Student: How does a nanobody grip a site that mixes greasy side chains, charged helix residues and exposed backbone?

Tutor: It has to fit the nonpolar patches while giving the polar groups partners to replace water. Our target, a GNAT acetyltransferase domain-containing protein from Thermoactinomycetaceae, poses that problem across a loop, strands and helices. Every structure and outcome here is a computer prediction, not a measurement.

Student: The target sequence is: MTSIHLSLDLTQTTLSTPPSMDPNYYFFALSSEEDSEKNRKMLYELVREGVLDDPGHKSGDFETYHDFINNIYYKHYWKHRETTFLASHHGKWIGLTTLTVNGNKAHNGLTVVTKEHRGFGIATALKQKMILVCLEKGIQSISTHVASTNDPMLSINRKLGFIKTP

The starting nanobody is: QVQLVESGGGLVQAGGSLRLSCAASGFTVSKAVTWWYRQAPGKEREWVAAIASKGGRTWYADSVKGRFTISRDNAKNTVYLQMNSLKPEDTAVYYCNVLDLSNIDNLNDYWGQGTQVTVSA

In silico complex, binder last:
């Protein structure tokens, strides 16, 4: 099982918003939220679901909550909280996409939507908002990696204008 | 409280011109991405034009390039859509849609109520 490398050239892109969605979906950056035990647990469960659902993940296992907090949460998600984009539905966190920025380039990491919220355009909406924030920041390209067997994510990225790179 | 009010629609003969306005309150239009969308009867809503918050970069749907111009007046906190060389197929309700990118803590876009444009043959 291989990863496919994709890139989006923001100097050439045209971007439209998706159609209207259920108004109870709310989109925000992690920076808007407190670093609280409640929020850390919600993020942990999202990340865990996304990793375990990735066809490229060979283990049926994931970090414990405490190991996640000690080794990953502060070093990655909280550190990049201004570019960690979330979706909630009735106060429950149901979607996530991550972005790390280095100069005028950025990398889109994990994208997850919980199983019960898939098929409603949430992942597309998260990535579109991420792209708009990148345009506002003057970022020129976004890279990402997708498992070759993750057809839903490959389709989303292709529709957004991501192109396979070597 | 964010509010968007579209105006400037009406009935016009083919080949004519209209200028639509989207007056905003509760945010600053120069700090937001603004789209114009339209929806004809029985069709899905489609985007028409967009203007970026930074740099004033603009985008247009192929069907309106060269005929429509999106612009912004920061003093009036208003975004405009200048529509020239109007055709009957431009008949639709036109909506403005905004996303305030200066506040990444609220990445939810807002819609106006729409303004009707009718182009007679």
């Amino acid at each position: 099982m291989t990863s496919i490398h994709l890139s989006l050239d923001l100097t050439q892109t045209t971007l439209s918003t998706p159609p209207s969605m259920d108004p109870n979906y709310y989109f925000f950056a992690l920076s808007s939220e407190e670093d609280s035990e409640k929020n850390r647990k919600m993020l942990y469960e999202l990340v865990r679901e996304g990793v375990l659902d990735d066809p490229g993940h060979k283990s049926g296992d994931f970090e414990t909550y405490h190991d996640f907090i000690n080794n990953i949460y502060y070093k990655h998600y909280w550190k990049h909280r201004e570019t960690t984009f979330l979706a909630s539905h009735h106060g429950k966190w149901i979607g996530l996409t991550t972005l790390t920025v280095n100069g005028n380039k950025a990398h889109n990491g994990l994208t997850v939507v919980t199983k019960e919220h898939r098929g409603f355009g949430i992942a597309t909406a998260l990535k579109q908002k991420m792209i708009l924030v990148c345009l506002e920041k003057g970022i020129q390209s976004i890279s990402t990696h997708v498992a070759s067997t993750n057809d839903p994510m490959l389709s989303i990225n292709r529709k957004l204008g991501f192109i396979k790179t070597p | 409280q964010v509010q968007l009010v579209e105006s400037g629609g009406g009935l016009v003969q083919a080949g004519g011109s209209l200028r639509l306005s989207c007056a905003a309150s509760g945010f600053t239009v120069s700090k937001a991405v603004t789209w114009w969308y339209r929806q004809a009867p029985g069709k899905e809503r489609e985007w028409v034009a967009a203007i970026a918050s930074k740099g004033g970069r603009t985008w247009y749907a192929d069907s309106v390039k060269g005929r429509f111009t999106i612009s912004r007046d920061n003093a009036k906190n208003t975004v405009y859509l200048q529509m020239n060389s109007l055709k009957p197929e431009d008949t639709a309700v036109y909506y403005c849609n905004v996303l305030d990118l200066s506040n990444i803590d609220n990445l939810n876009d807002y819609w106006g109520q729409g303004t009707q444009v009718t182009v007679s043959a």

With both numbered sequentially, rather than by an antibody scheme, what do the binder substitutions K54R and D105A do?

Tutor: Predicted binding is improved, and this becomes the parent sequence. In CDR2, K54 only grazes target E136, whereas arginine lies against E136, K137 and G138. In CDR3, alanine gives up D105's packing on target S32 and its backbone hydrogen bond to Y26, while binder N108 gains a bond to the target's Y25 backbone. Either substitution could be responsible.

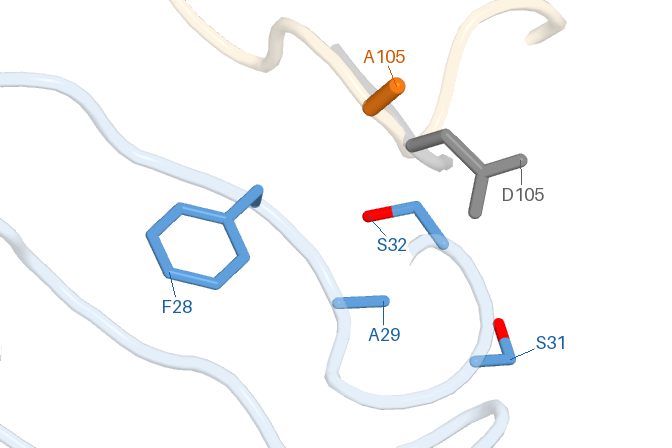
D105A near target F28, A29, S31 and S32, with the old side chain gray, the new one orange and target residues blue. Only one of the repeated predictions is pictured each time, with dashes for its possible hydrogen bonds; the description keeps to bonds found in a majority of the models.

Student: What about L99F with D109P, in CDR3?

Tutor: The modelled interaction gets much weaker. Phenylalanine packs on target K129 and L132, which leucine only brushes, and proline trades a faint contact with P18 for packing on M21. Binder N108 loses its bond to Y25, however. Added packing may come at the cost of loop geometry.

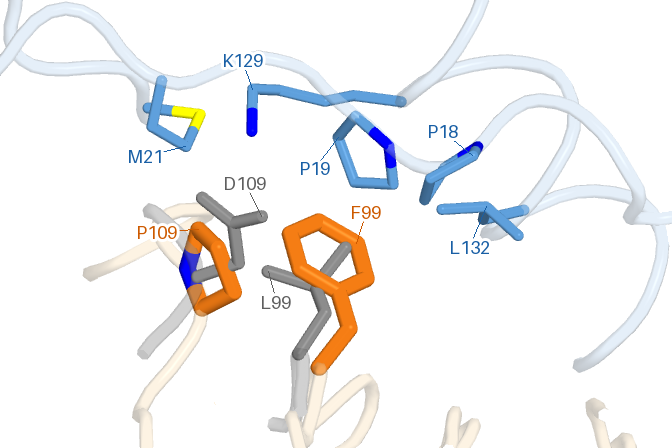
L99F and D109P with target P18, P19, M21, K129 and L132.

Student: And L107Y?

Tutor: Predicted binding is sharply reduced, and no reliable pose emerges. In CDR3, L107 nestles against target F27, F28 and F85, while its backbone hydrogen-bonds to F27 and K129. Tyrosine is probably too large or too polar for that spot.

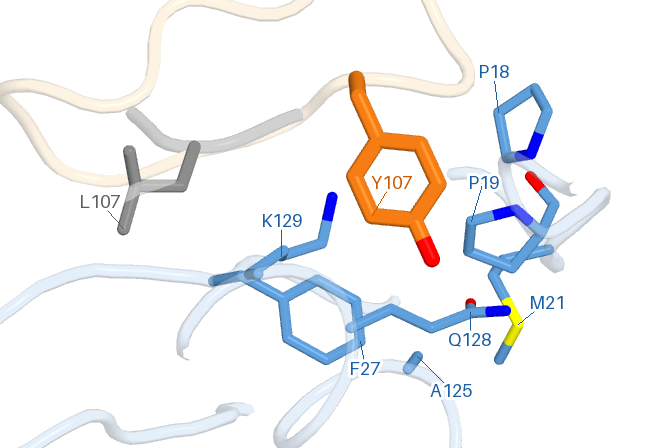
L107Y laid onto the parent's pose, near target F27, A125, Q128 and K129.

Student: What happens with R57A, in CDR2?

Tutor: It weakens the modelled interaction. Arginine hydrogen-bonds to the backbone of target L10 and T11 and packs on T11; alanine makes no lasting contact. Reaching that loop seems to take a long hydrogen-bond donor.

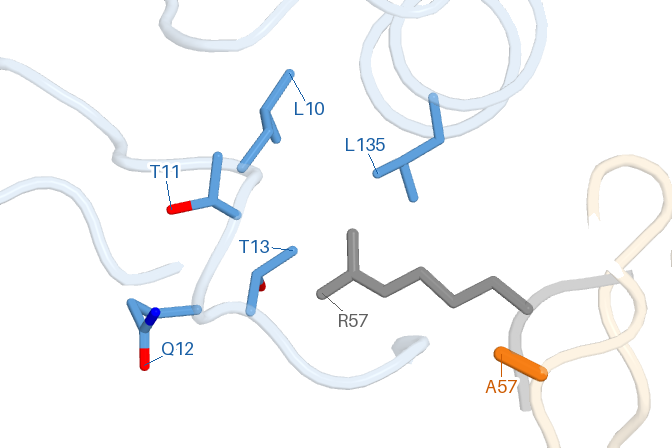
R57A beside target L10, T11, Q12 and T13.

Student: How does N97Y fare?

Tutor: Predicted binding is greatly reduced. At the base of CDR3, tyrosine packs on target P18, which asparagine hardly reaches, and binder L99 gains packing on L132. These contacts don't explain the loss.

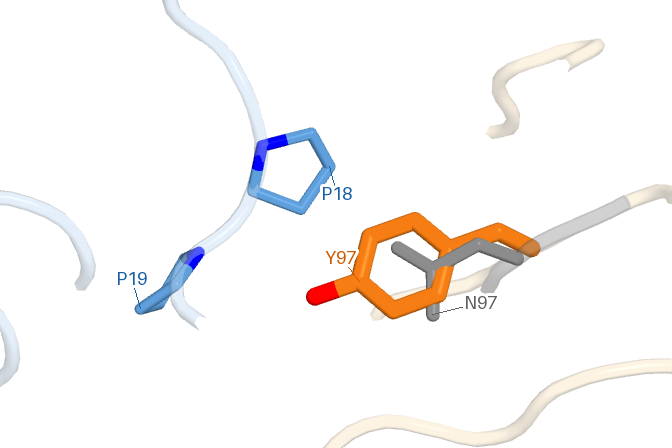
N97Y next to target P18 and P19.

Student: And N106R, in CDR3?

Tutor: The modelled interaction gets stronger, so this is the new parent sequence. Both residues pack on target Y26, though arginine's flat, charged end may suit an aromatic ring better. The benefit could also be indirect: binder R54 gains a hydrogen bond to the E136 backbone, I104 packs on S32, and D109 forms a salt bridge with K129.

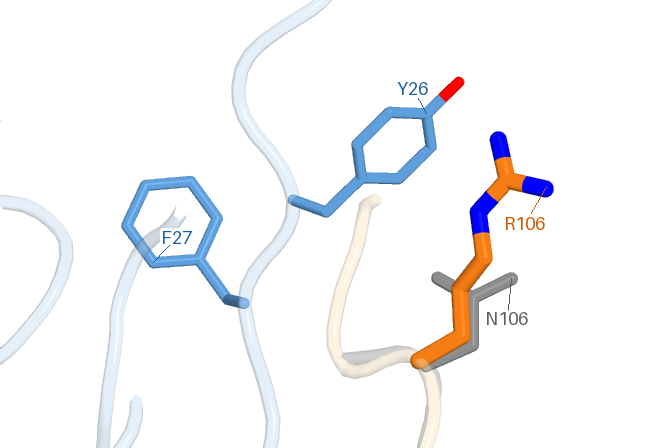
N106R alongside target Y26 and F27.

Student: What does S53A with L107Y give?

Tutor: Much reduced predicted binding, with no dependable pose. Alanine lacks the hydroxyl that CDR2's S53 bonds to target E136. But L107Y alone already disrupts the earlier parent, so this variant says little about the serine.

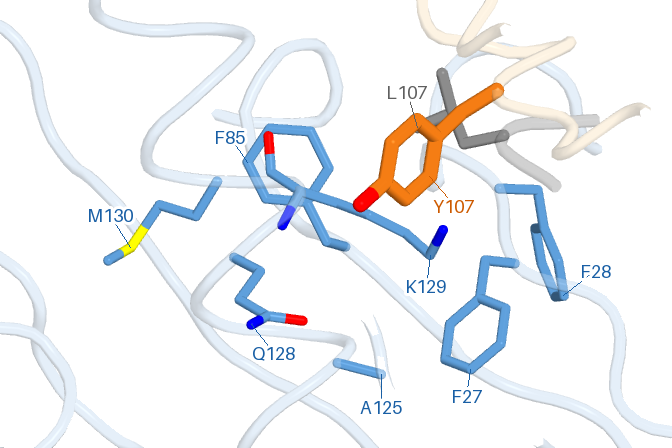
L107Y laid onto the parent's pose, among target F27, F28, F85 and K129.

Student: And S53P with L101Y?

Tutor: The modelled interaction gets far weaker, and the binder's placement is uncertain. Proline cannot supply serine's bond to target E136, and tyrosine may crowd the helix where CDR3's L101 rests on L132 and E136. Their effects can't be separated.

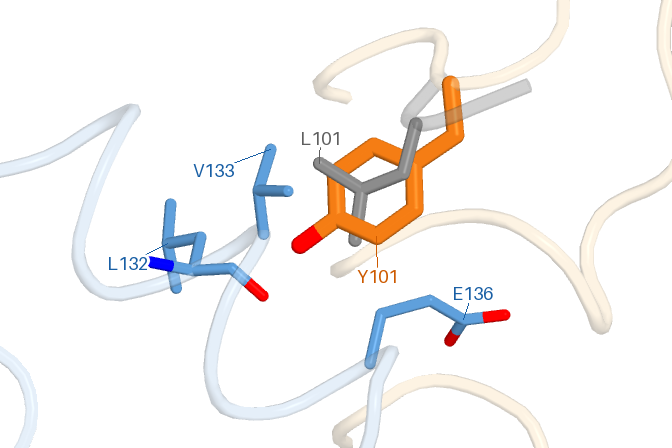
L101Y laid onto the parent's pose, by target L132, V133 and E136.

Student: What about R54K with R106P?

Tutor: Predicted binding is heavily reduced, leaving no trustworthy pose. R54 hydrogen-bonds to target E136, and R106 rests on Y26. The starting design docks with K54, so I suspect the proline, which could distort the stretch of CDR3 that pairs with the target's strand.

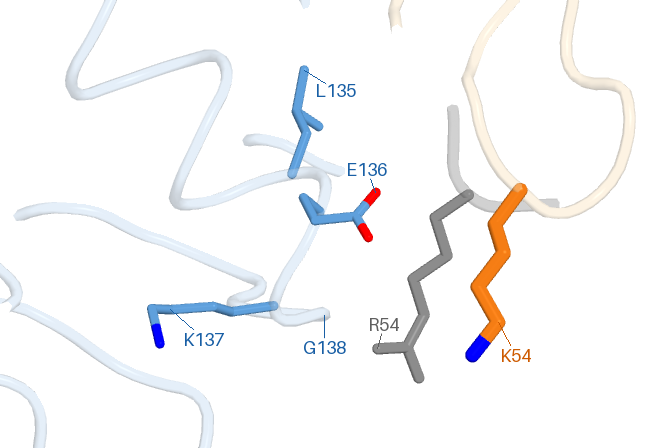
R54K laid onto the parent's pose, near target L135, E136, K137 and G138.

Student: And R54I on its own?

Tutor: The modelled interaction gets weaker. Isoleucine still packs on target E136 but loses the hydrogen bonds and the contact with G138. Arginine's reach and donor groups probably suit the exposed carbonyls at this helix end.

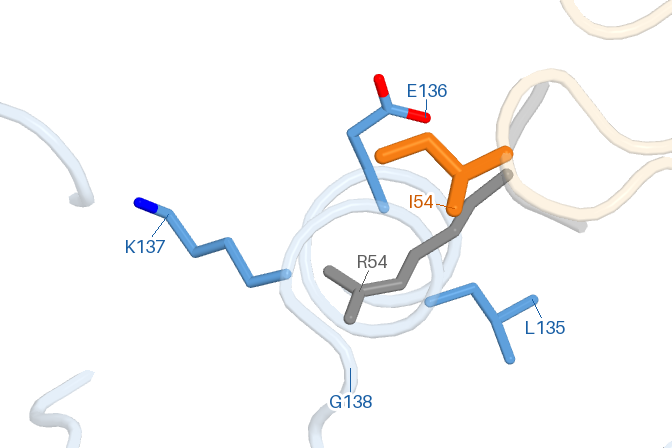
R54I facing target L135, E136, K137 and G138.

Student: How do A105L and R106K do together?

Tutor: They greatly reduce predicted binding, and no clear pose remains. A105 only skims target F27, F28 and S32, so leucine might seem to have room, yet it may not fit. Lysine keeps the charge but lacks arginine's flat surface for Y26. Either could be the cause.

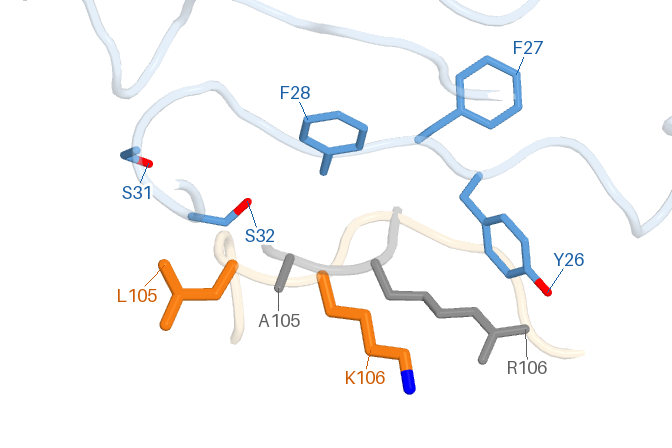
A105L and R106K with target Y26, F27, F28, S31 and S32.

Student: What about W59I with N108V?

Tutor: The modelled interaction is far weaker, without a credible pose. In CDR2, W59 bonds to the target's T13 backbone and packs on T14 and L15; in CDR3, N108 bonds to the backbone of Y25 and F27. Neither new side chain can hydrogen-bond, which may explain it.

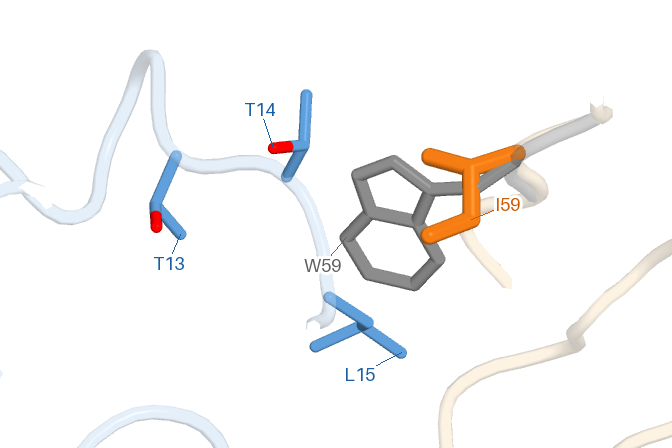
W59I laid onto the parent's pose, beside target T13, T14 and L15.

Student: And W59D with D109P?

Tutor: Predicted binding is improved, and both enter the parent sequence. Aspartate keeps the packing on target T14 and L15 and bonds to the backbone of L15 instead of T13. Proline gives up the K129 salt bridge, and binder I104 loses contact with S32. Neither substitution is isolated, but tryptophan's bulk and that salt bridge both look dispensable here. It also suggests that L99F caused the earlier loss with D109P, although the parent differs.

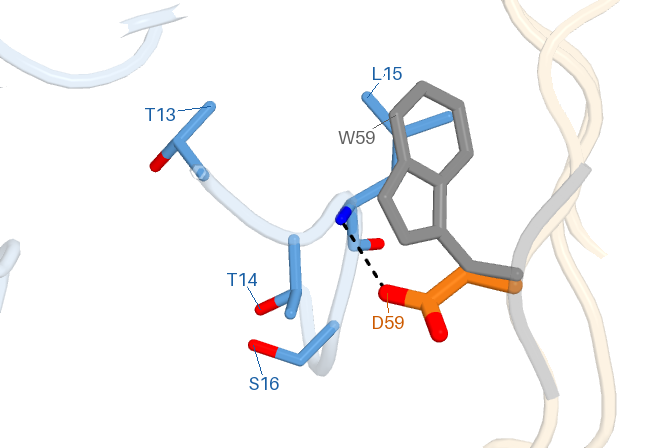
W59D against target T13, T14, L15 and S16.

Student: What do D59G and L107I do?

Tutor: They make the modelled interaction much weaker, with no settled pose. Glycine removes the side chain that meets target T14 and L15. Isoleucine is as greasy as leucine but branches nearer the backbone, and may sit poorly against F27, F28 and F85. Both could contribute.

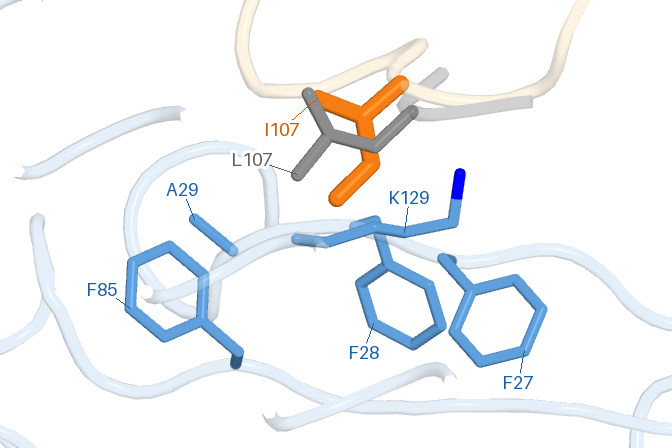
L107I amid target F27, F28, A29, F85 and K129.

Student: And A50V with L101G?

Tutor: Predicted binding is strongly reduced, and the docking is unresolved. CDR2's A50 packs on target L15, where valine may be too big, while glycine removes L101's cover over L132 and E136. Neither is tested alone.

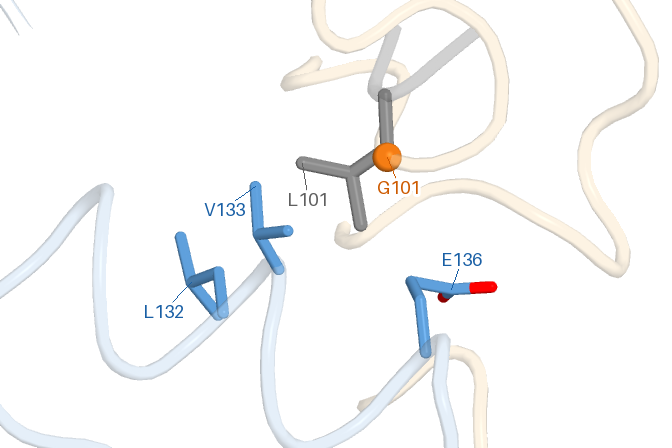
L101G near target L132, V133 and E136.

Student: Which design is best overall?

Tutor: The one carrying K54R, W59D, D105A, N106R and D109P. Its modelled interaction is far stronger than the starting design's, and its interface is confidently predicted.

Its sequence is: QVQLVESGGGLVQAGGSLRLSCAASGFTVSKAVTWWYRQAPGKEREWVAAIASRGGRTDYADSVKGRFTISRDNAKNTVYLQMNSLKPEDTAVYYCNVLDLSNIARLNPYWGQGTQVTVSA

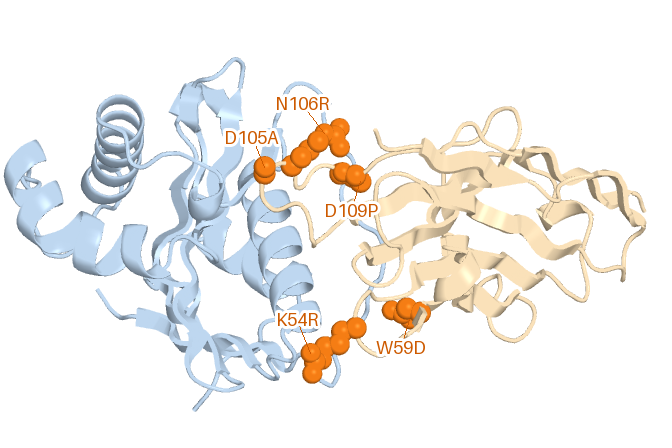
The final complex, with the target pale blue, the binder pale orange and side chains that differ from the start as orange spheres.

Student: So what does this target want from a binder?

Tutor: The predictions favor a CDR3 that pairs with the target's strand through the backbones of I104 and L107, with leucine at 107 against the phenylalanines, arginine at 106 on Y26, and N108 bonding to backbone. At the target's helix, they favor arginine at binder position 54, supported by S53 and L101. Along its loop, they favor R57 and a hydrogen-bonding residue at 59, with small A50 against L15. The preferences at 50, 53, 59, 101 and 108 are less certain, since they rest on paired substitutions.

Avoid tyrosine at binder position 97 or 107, and replacing R54 or R57 with a nonpolar residue. Be wary of more bulk at 99 or 105 and of proline at 106. In these predictions, well-placed hydrogen bonds to the target's backbone seem to matter more than extra packing.